Scientist: The target is a DUF1963 domain-containing protein from Bacteroidaceae: MENVYNELFIARQKSLQFAISEHDEQSGSRIGGYAPAYFDDEKIAEHDLQEYVYYISIGADLLPNILGSEISIFIPKDFRAYNRNCAYPHFPLKCIMHTPSLRGKNEAICNKYIMSKQLVSKGINNDIEEVEDVDNPDEILLEPIYGNKIGGTPALLQDEQSYYTELEKDKYVFVMQFDESSYLRNQVVGNEPFNHGIIYFFGRFEDCNLVDFIGGFWQN

The starting binder is this nanobody: EVQLVESGGGLVQPGGSLRLSCAASGRSIHAFDLAWYRQAPGKGRELVAGILKDNSTKYADSVKGRFTISRDNAKNTLYLQMNSLRPEDTAVYYCAAVLASYSTGFGTDESSYEYWGQGTLVTVSS

The predicted pose of the binder on its target:
């Protein structure tokens, strides 16, 4: 726990990379379909999730520094991220930390546009890759790893630092990115929520454990 | 929504070198599979080289060992380094792009690509 925390969130030279599996599971980290059964409680869903559908869950199988909790991410119904000004503190995703549970059955928040699949770890690997500089062929450039990852350094698609201003003021640090280019063929019905972009998630840690998790911004 | 603009073409002697650039705008190319195609006078358009989102590459047999495809996501640009040029390399060169999620990998059929540049002319002649 502490060693993984330091590696991913302090040193940030490595990241836990993950992919969308062809397989599905009843528990753990998943995307699409039914939310965890925790949200079958109508009081929870009606108070917090009116006008939302399930998107992603992240559990201890991917993020062990979560004290045995699970994070479920919800997206507004019929959401399309065409507005470039969508960033914290007004980022539209809801992220809820809760007690883990198996796949639920709540139809009102079911995501019928994204086929349900397991998210699977590709392991903890270097968060930087070396690429040849075309302008200077004898030189090596260092690039961050794009794609789905927890920890490391955010792989920004545009070098735009203004996204960090309110996040840093509220002491949020980078936790995870989700890359929509990772969807499986035919997994998404209609338009992808973030137009083939990357979503960057942030959080706060206490004693090496994640205690707060929010959506920060997106780019394409 | 992606615009592609090629540059770097021109007249070069046999044995010479050129580097083509394809600048993309509208969005990042990070999610795209990219390719260079060429069309010689009186011929159809043919694949020269492809590079996938994961940086895997493929080359036409006629250019293997002489041409190098590369991408720079930070500069939002695709490149083609052409060495040891021959008269038969004379063509208009086009860059092409398709979202990797819609791609079947290294397609040789030009219908595999959604976005195209307008081309840059390369002439290899004494």
């Amino acid at each position: 726990m502490e060693n993984v925390y330091n590696e991913l969130f302090i040193a940030r030279q490595k990241s836990l990379q993950f992919a969308i599996s062809e397989h599905d599971e009843q528990s753990g980290s998943r995307i699409g379909g039914y939310a965890p059964a925790y949200f079958d409680d109508e009081k929870i869903a009606e108070h917090d999730l009116q006008e939302y559908v399930y998107y992603i869950s992240i559990g201890a199988d991917l993020l062990p520094n979560i004290l045995g909790s699970e994070i479920s991410i919800f997206i507004p119904k019929d959401f399309r991220a065409y507005n470039r000004n969508c960033a914290y503190p007004h980022f539209p995703l809801k992220c809820i930390m809760h007690t883990p549970s198996l796949r639920g059955k709540n139809e009102a928040i079911c995501n019928k546009y994204i086929m349900s699949k397991q998210l699977v770890s590709k392991g903890i690997n270097n968060d930087i890759e070396e690429v040849e500089d075309v302008d200077n062929p004898d030189e090596i450039l260092l690039e961050p790893i794009y794609g789905n990852k927890i920890g490391g350094t955010p792989a920004l698609l545009q070098d735009e630092q203004s996204y960090y201003t309110e996040l840093e003021k509220d002491k949020y640090v980078f936790v995870m990115q989700f890359d929509e280019s990772s969807y499986l063929r035919n997994q998404v019905v209609g338009n992808e929520p973030f137009n083939h972009g990357i979503i960057y998630f942030f959080g706060r840690f206490e004693d090496c454990n994640l205690v707060d998790f929010i959506g920060g911004f997106w780019q394409n | 929504e992606v615009q592609l603009v090629e540059s770097g073409g021109g007249l070069v002697q046999p044995g010479g070198s050129l580097r083509l650039s394809c600048a993309a705008s509208g969005r990042s190319i990070h999610a795209f599979d990219l390719a260079w195609y060429r069309q010689a006078p009186g011929k159809g358009r043919e694949l020269v080289a492809g590079i996938l989102k994961d940086n895997s590459t493929k080359y036409a047999d006629s250019v293997k060992g002489r041409f190098t495809i590369s991408r720079d996501n930070a500069k939002n640009t695709l490149y083609l380094q052409m060495n040891s040029l021959r008269p038969e390399d004379t063509a208009v060169y086009y860059c092409a792009a398709v979202l990797a999620s819609y791609s079947t990998g290294f397609g040789t059929d030009e219908s595999s690509y959604e976005y195209w540049g307008q081309g840059t002319l390369v002439t290899v002649s004494s």

How does it sit, numbering each chain sequentially rather than by an antibody scheme?

Colleague: All structures and binding effects here are computed best guesses, not measurements. In the binder's CDR1 loop, R27 hydrogen-bonds to target N195, S28 rests against target L157, and H30 lies against target L157 and I198 while hydrogen-bonding to D179. K53 in CDR2 hydrogen-bonds to target S181, and L99 in CDR3 leans on target H196. Framework residues R19 and K75 form salt bridges with target D135.

Scientist: Is the interaction likely to be reinforced by the binder edit K53F?

Colleague: No, likely undermined. Lysine bonds to both the side chain and backbone of target S181. Phenylalanine cannot donate those hydrogen bonds, which may be why the variant has no reliable pose.

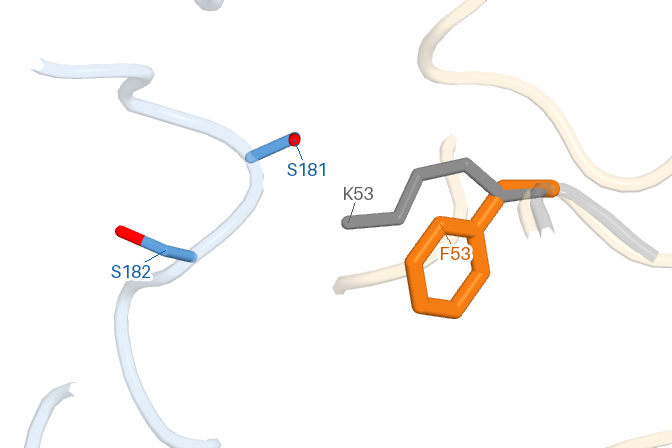
K53F overlaid on the earlier pose near target S181 and S182, with the old side chain gray, the new one orange and target residues blue. Dashes in these pictures mark polar contacts in a single prediction; the text follows the consensus of the predictions, so the two can differ.

Scientist: Any binding benefit from K53S?

Colleague: None. It's a predicted liability, and the binder's placement becomes uncertain. Serine can hydrogen-bond, but is probably too short to reach target S181.

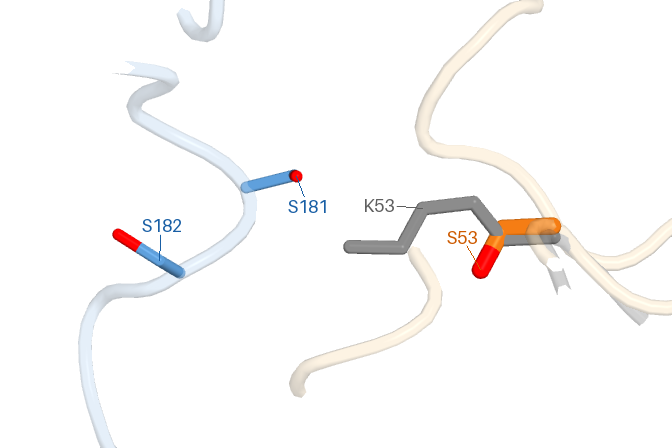
K53S with target S181 and S182.

Scientist: How would binding shift if the binder took on S28Y?

Colleague: It would likely weaken. The small serine fits against target L157, where a bulky ring may lack room. No dependable pose emerges to confirm that.

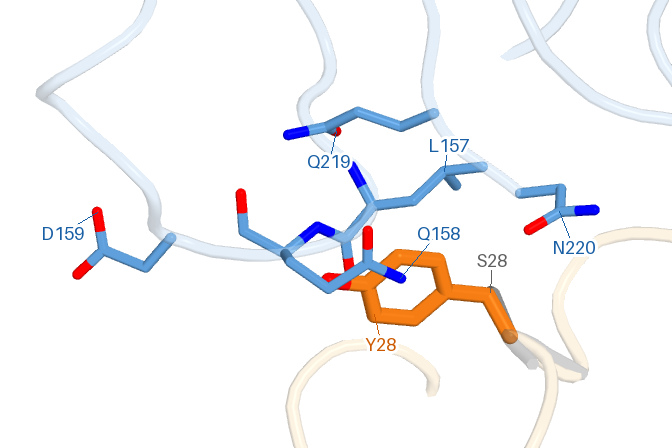
S28Y overlaid near target L157, Q158, D159, Q219 and N220.

Scientist: Is the S28T variant going to bind worse?

Colleague: Yes, it is predicted to, and its docking is unresolved. Threonine keeps the hydroxyl and adds just a methyl, suggesting little tolerance for branching beside target L157.

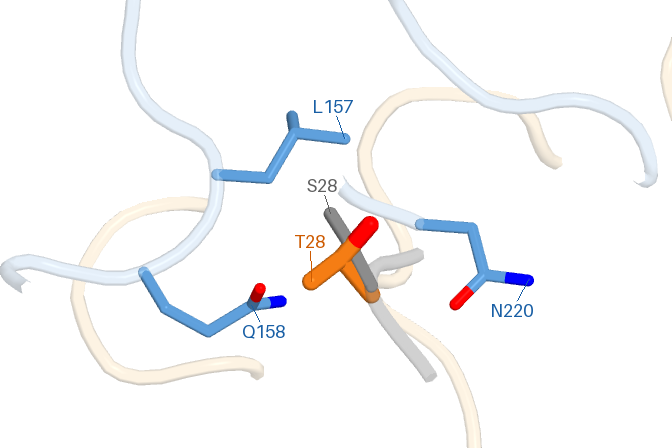
S28T overlaid near target L157, Q158 and N220.

Scientist: If K53H were made, would binding suffer?

Colleague: Yes, it would be expected to suffer, with no clear binding mode. Histidine is shorter than lysine and mostly neutral, so it may be a poor partner for target S181.

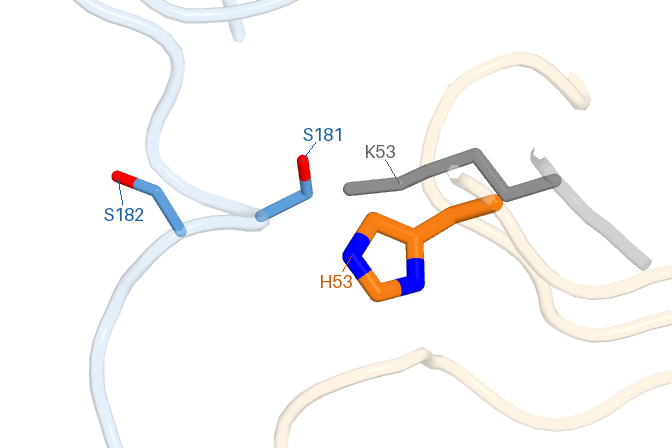
K53H with target S181 and S182.

Scientist: Is S28D likely to reinforce the interaction?

Colleague: No, it likely undermines it. The pose is uncertain, but replacing serine with a charged group against the target's hydrophobic L157 could be costly.

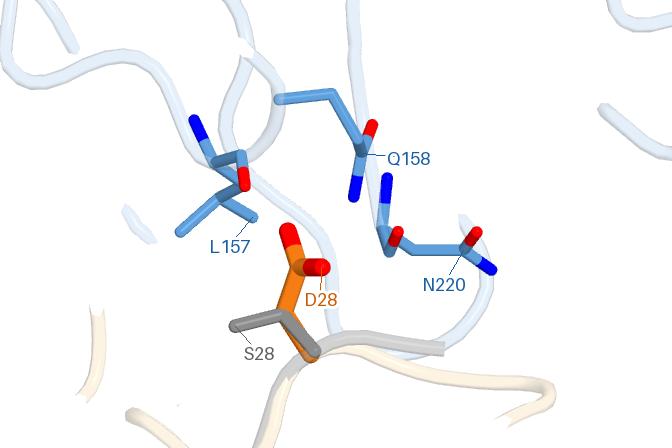
S28D overlaid near target L157, Q158 and N220.

Scientist: Any benefit from K53Y?

Colleague: None. It's modelled as a liability, without a trustworthy placement. Tyrosine's rigid ring presumably cannot present its hydroxyl to target S181 the way flexible lysine presents its amine.

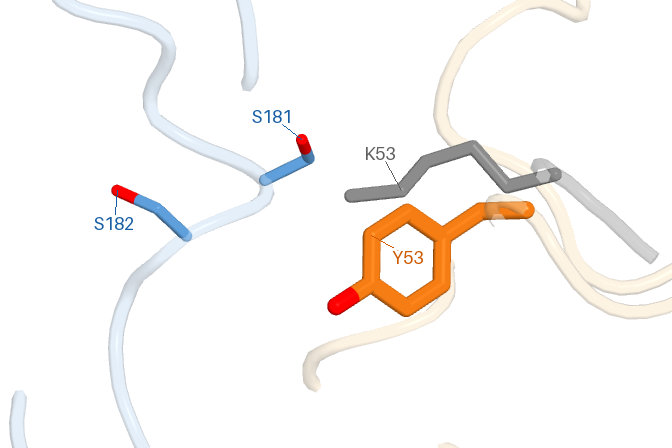
K53Y with target S181 and S182.

Scientist: How would binding shift with H30L?

Colleague: It would likely weaken, and the binder finds no convincing position. Leucine might suit target L157 and I198, but it cannot replace histidine's hydrogen bond to D179.

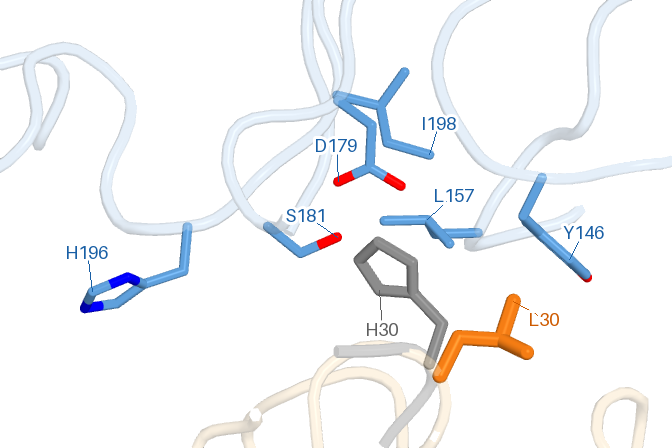
H30L overlaid near target L157, D179, I198 and their neighbors.

Scientist: Is the A31D variant going to bind worse?

Colleague: Yes, worse by prediction. Alanine only grazes target S181 and H196. Aspartate may bring unwelcome charge to an acidic region, though the pose is too doubtful to tell.

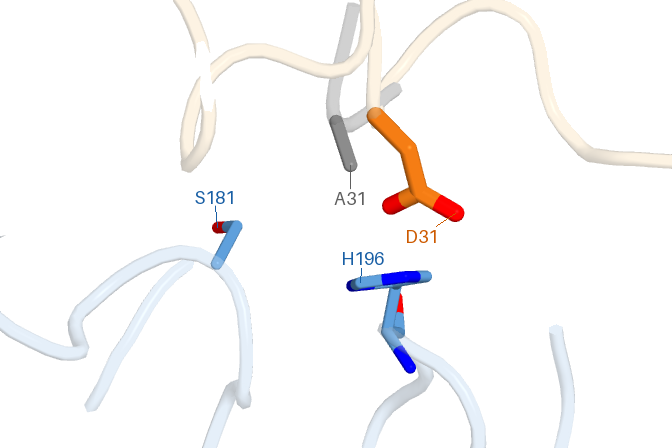
A31D overlaid near target S181 and H196.

Scientist: Would binding suffer with L99N?

Colleague: Yes, it probably would. Leucine gives target H196 a nonpolar surface to rest on. Polar asparagine presumably serves less well, and the variant cannot be placed reliably.

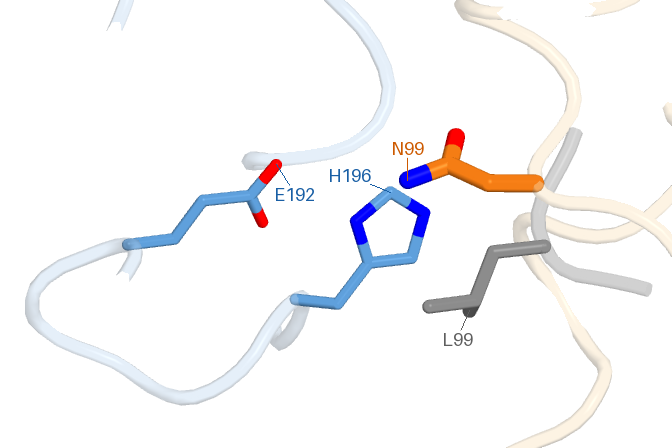
L99N with target E192 and H196.

Scientist: Is the interaction likely to be reinforced by T104W?

Colleague: No, likely undermined. Threonine just brushes target R185, and tryptophan may be too large there, although no firm pose shows it. The starting design remains the incumbent.

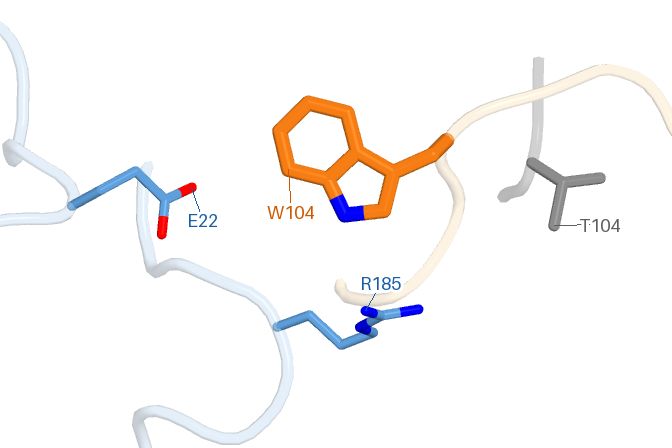
T104W with target E22 and R185.

Scientist: Any binding benefit from A100V?

Colleague: Yes, a predicted benefit, making this variant the incumbent. Alanine has no lasting target contact, while valine lightly touches target H196, and binder R27 loses a hydrogen bond to target N195. These contacts don't explain the gain.

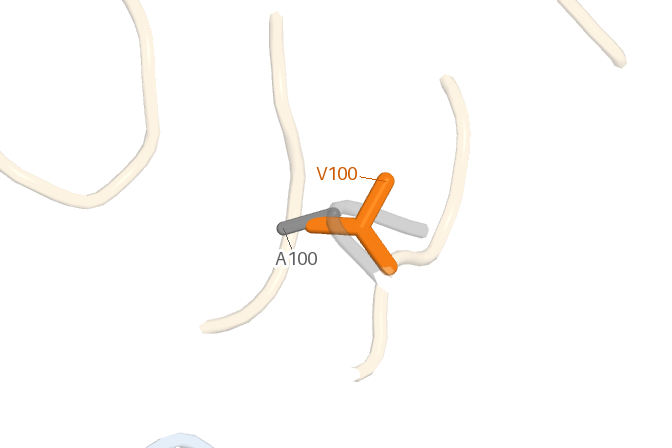
A100V with the old binder overlaid on the new pose and no target residue near enough to draw.

Scientist: How would binding shift if that incumbent took on N55R?

Colleague: It would probably strengthen greatly, so the edit is kept. Asparagine makes no steady contact, whereas arginine lies against target V131 and forms a salt bridge with E143. Its length and positive charge appear to suit this acidic surface. Elsewhere, binder K53 gains a salt bridge to target D179 and the backbone of binder N73 bonds to target E143, while binder K75 loses its bridge to target D135.

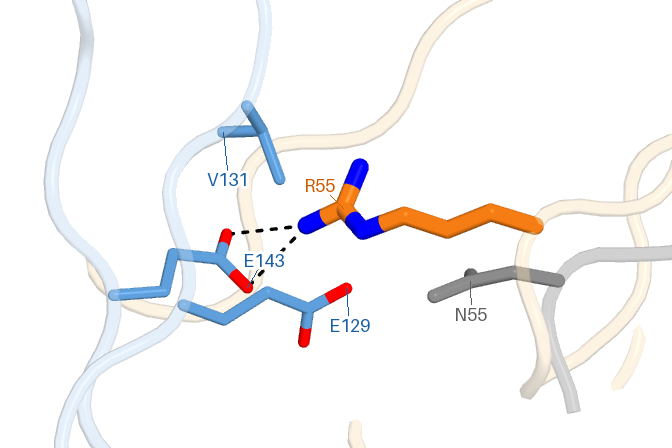
N55R with target E129, V131 and E143.

Scientist: Is the Y102A variant going to bind worse than the A100V/N55R incumbent?

Colleague: Yes, it is predicted to be far worse. Tyrosine only skims target H196, and alanine skims target Y183 and R185 instead. But binder K53 loses its bridge to target D179, along with its hydrogen bond and packing at S181. The ring may therefore help position the loops.

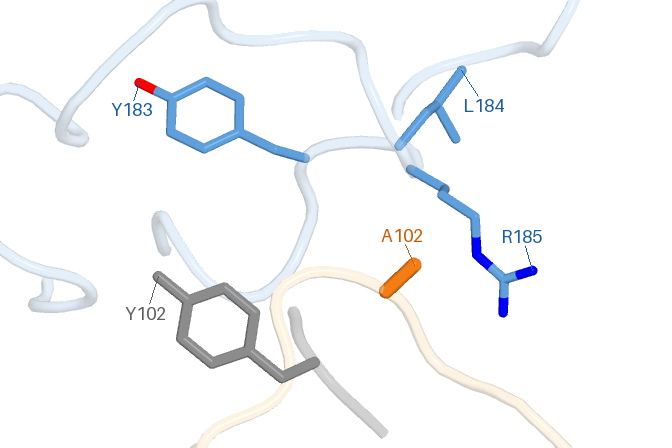
Y102A with the old binder overlaid on the new pose, near target Y183, L184 and R185.

Scientist: If S101A were made, would binding suffer?

Colleague: No, it is actually expected to improve, and the edit joins the incumbent. Alanine keeps serine's faint contacts with target E192 and H196 but not R185. Binder H30 now meets target G197, and binder Y102 settles against target H196, although binder K53 loses its bridge to target D179. Removing the hydroxyl may let the loops fit more snugly.

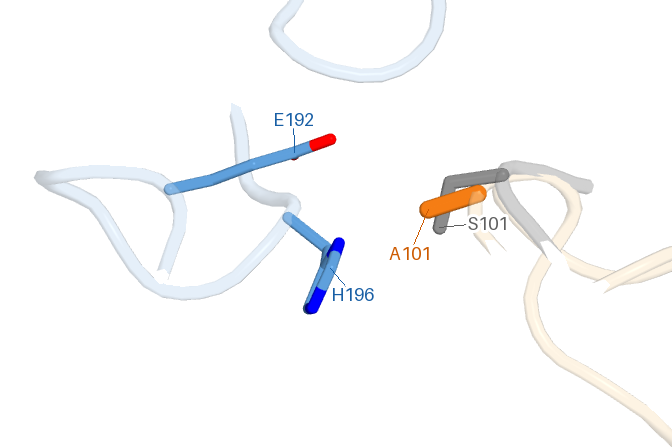
S101A with target E192 and H196.

Scientist: On this incumbent, is K53Y likely to reinforce the interaction?

Colleague: No, it likely undermines it severely. Lysine holds target S181, whereas tyrosine finds no steady partner. The binder's new H30 and Y102 contacts disappear, as does its N73 backbone bond. Binder A31 and V100 come against target H196 and the backbone of binder G26 bonds to target R84, apparently without compensating.

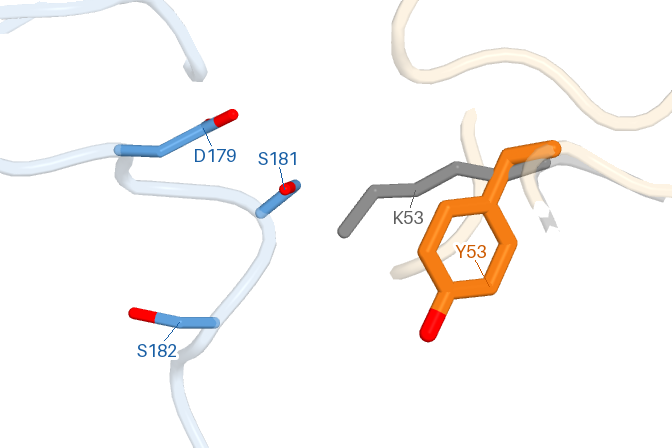
K53Y with target D179, S181 and S182.

Scientist: Any benefit from H30R?

Colleague: None. It's a large predicted liability, leaving no credible pose. Histidine nestles against target L157, G197 and I198 while bonding to D179. Arginine could in principle pair with that acid, but is probably too long for the space.

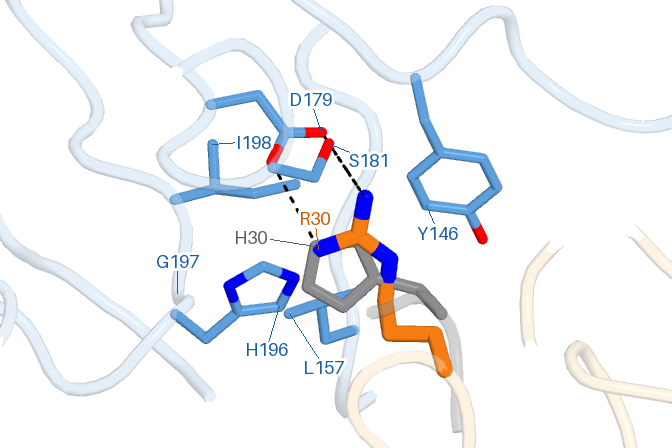
H30R with target L157, D179, G197, I198 and their neighbors.

Scientist: Which design comes out best overall?

Colleague: N55R/A100V/S101A, with a confidently modelled interface and predicted binding far better than the start's: EVQLVESGGGLVQPGGSLRLSCAASGRSIHAFDLAWYRQAPGKGRELVAGILKDRSTKYADSVKGRFTISRDNAKNTLYLQMNSLRPEDTAVYYCAAVLVAYSTGFGTDESSYEYWGQGTLVTVSS

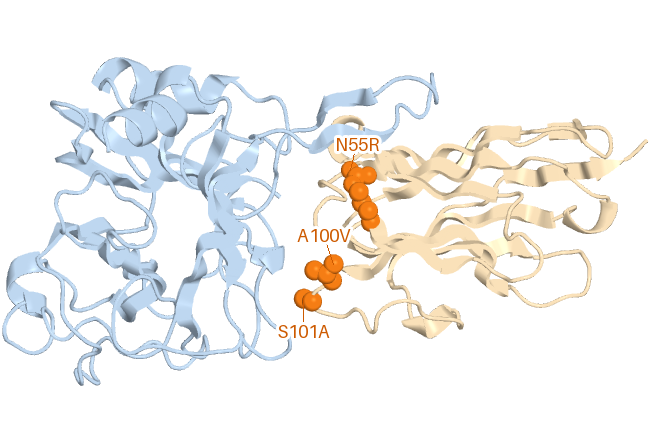
The final complex, with the target pale blue, the binder pale orange and the N55R/A100V/S101A side chains as orange spheres.

Scientist: So what does this target want from a binder?

Colleague: The predictions favor long, positive side chains in CDR2: K53 for target S181, and R55, which in the final model rests on target V131 and pairs with both E129 and E143. In CDR1 they favor a small serine at 28 beside target L157, and histidine at 30 to combine packing with a bond to target D179. In CDR3 they favor L99 and Y102 against target H196, alongside compact nonpolar residues at 100 and 101.

They argue against shorter or aromatic replacements for binder K53, anything bulkier at 28, aspartate at 31, asparagine at 99, tryptophan at 104, and stripping the ring from 102. Nor does one matching property seem enough at binder position 30, where both hydrophobic leucine and positive arginine fall short of histidine.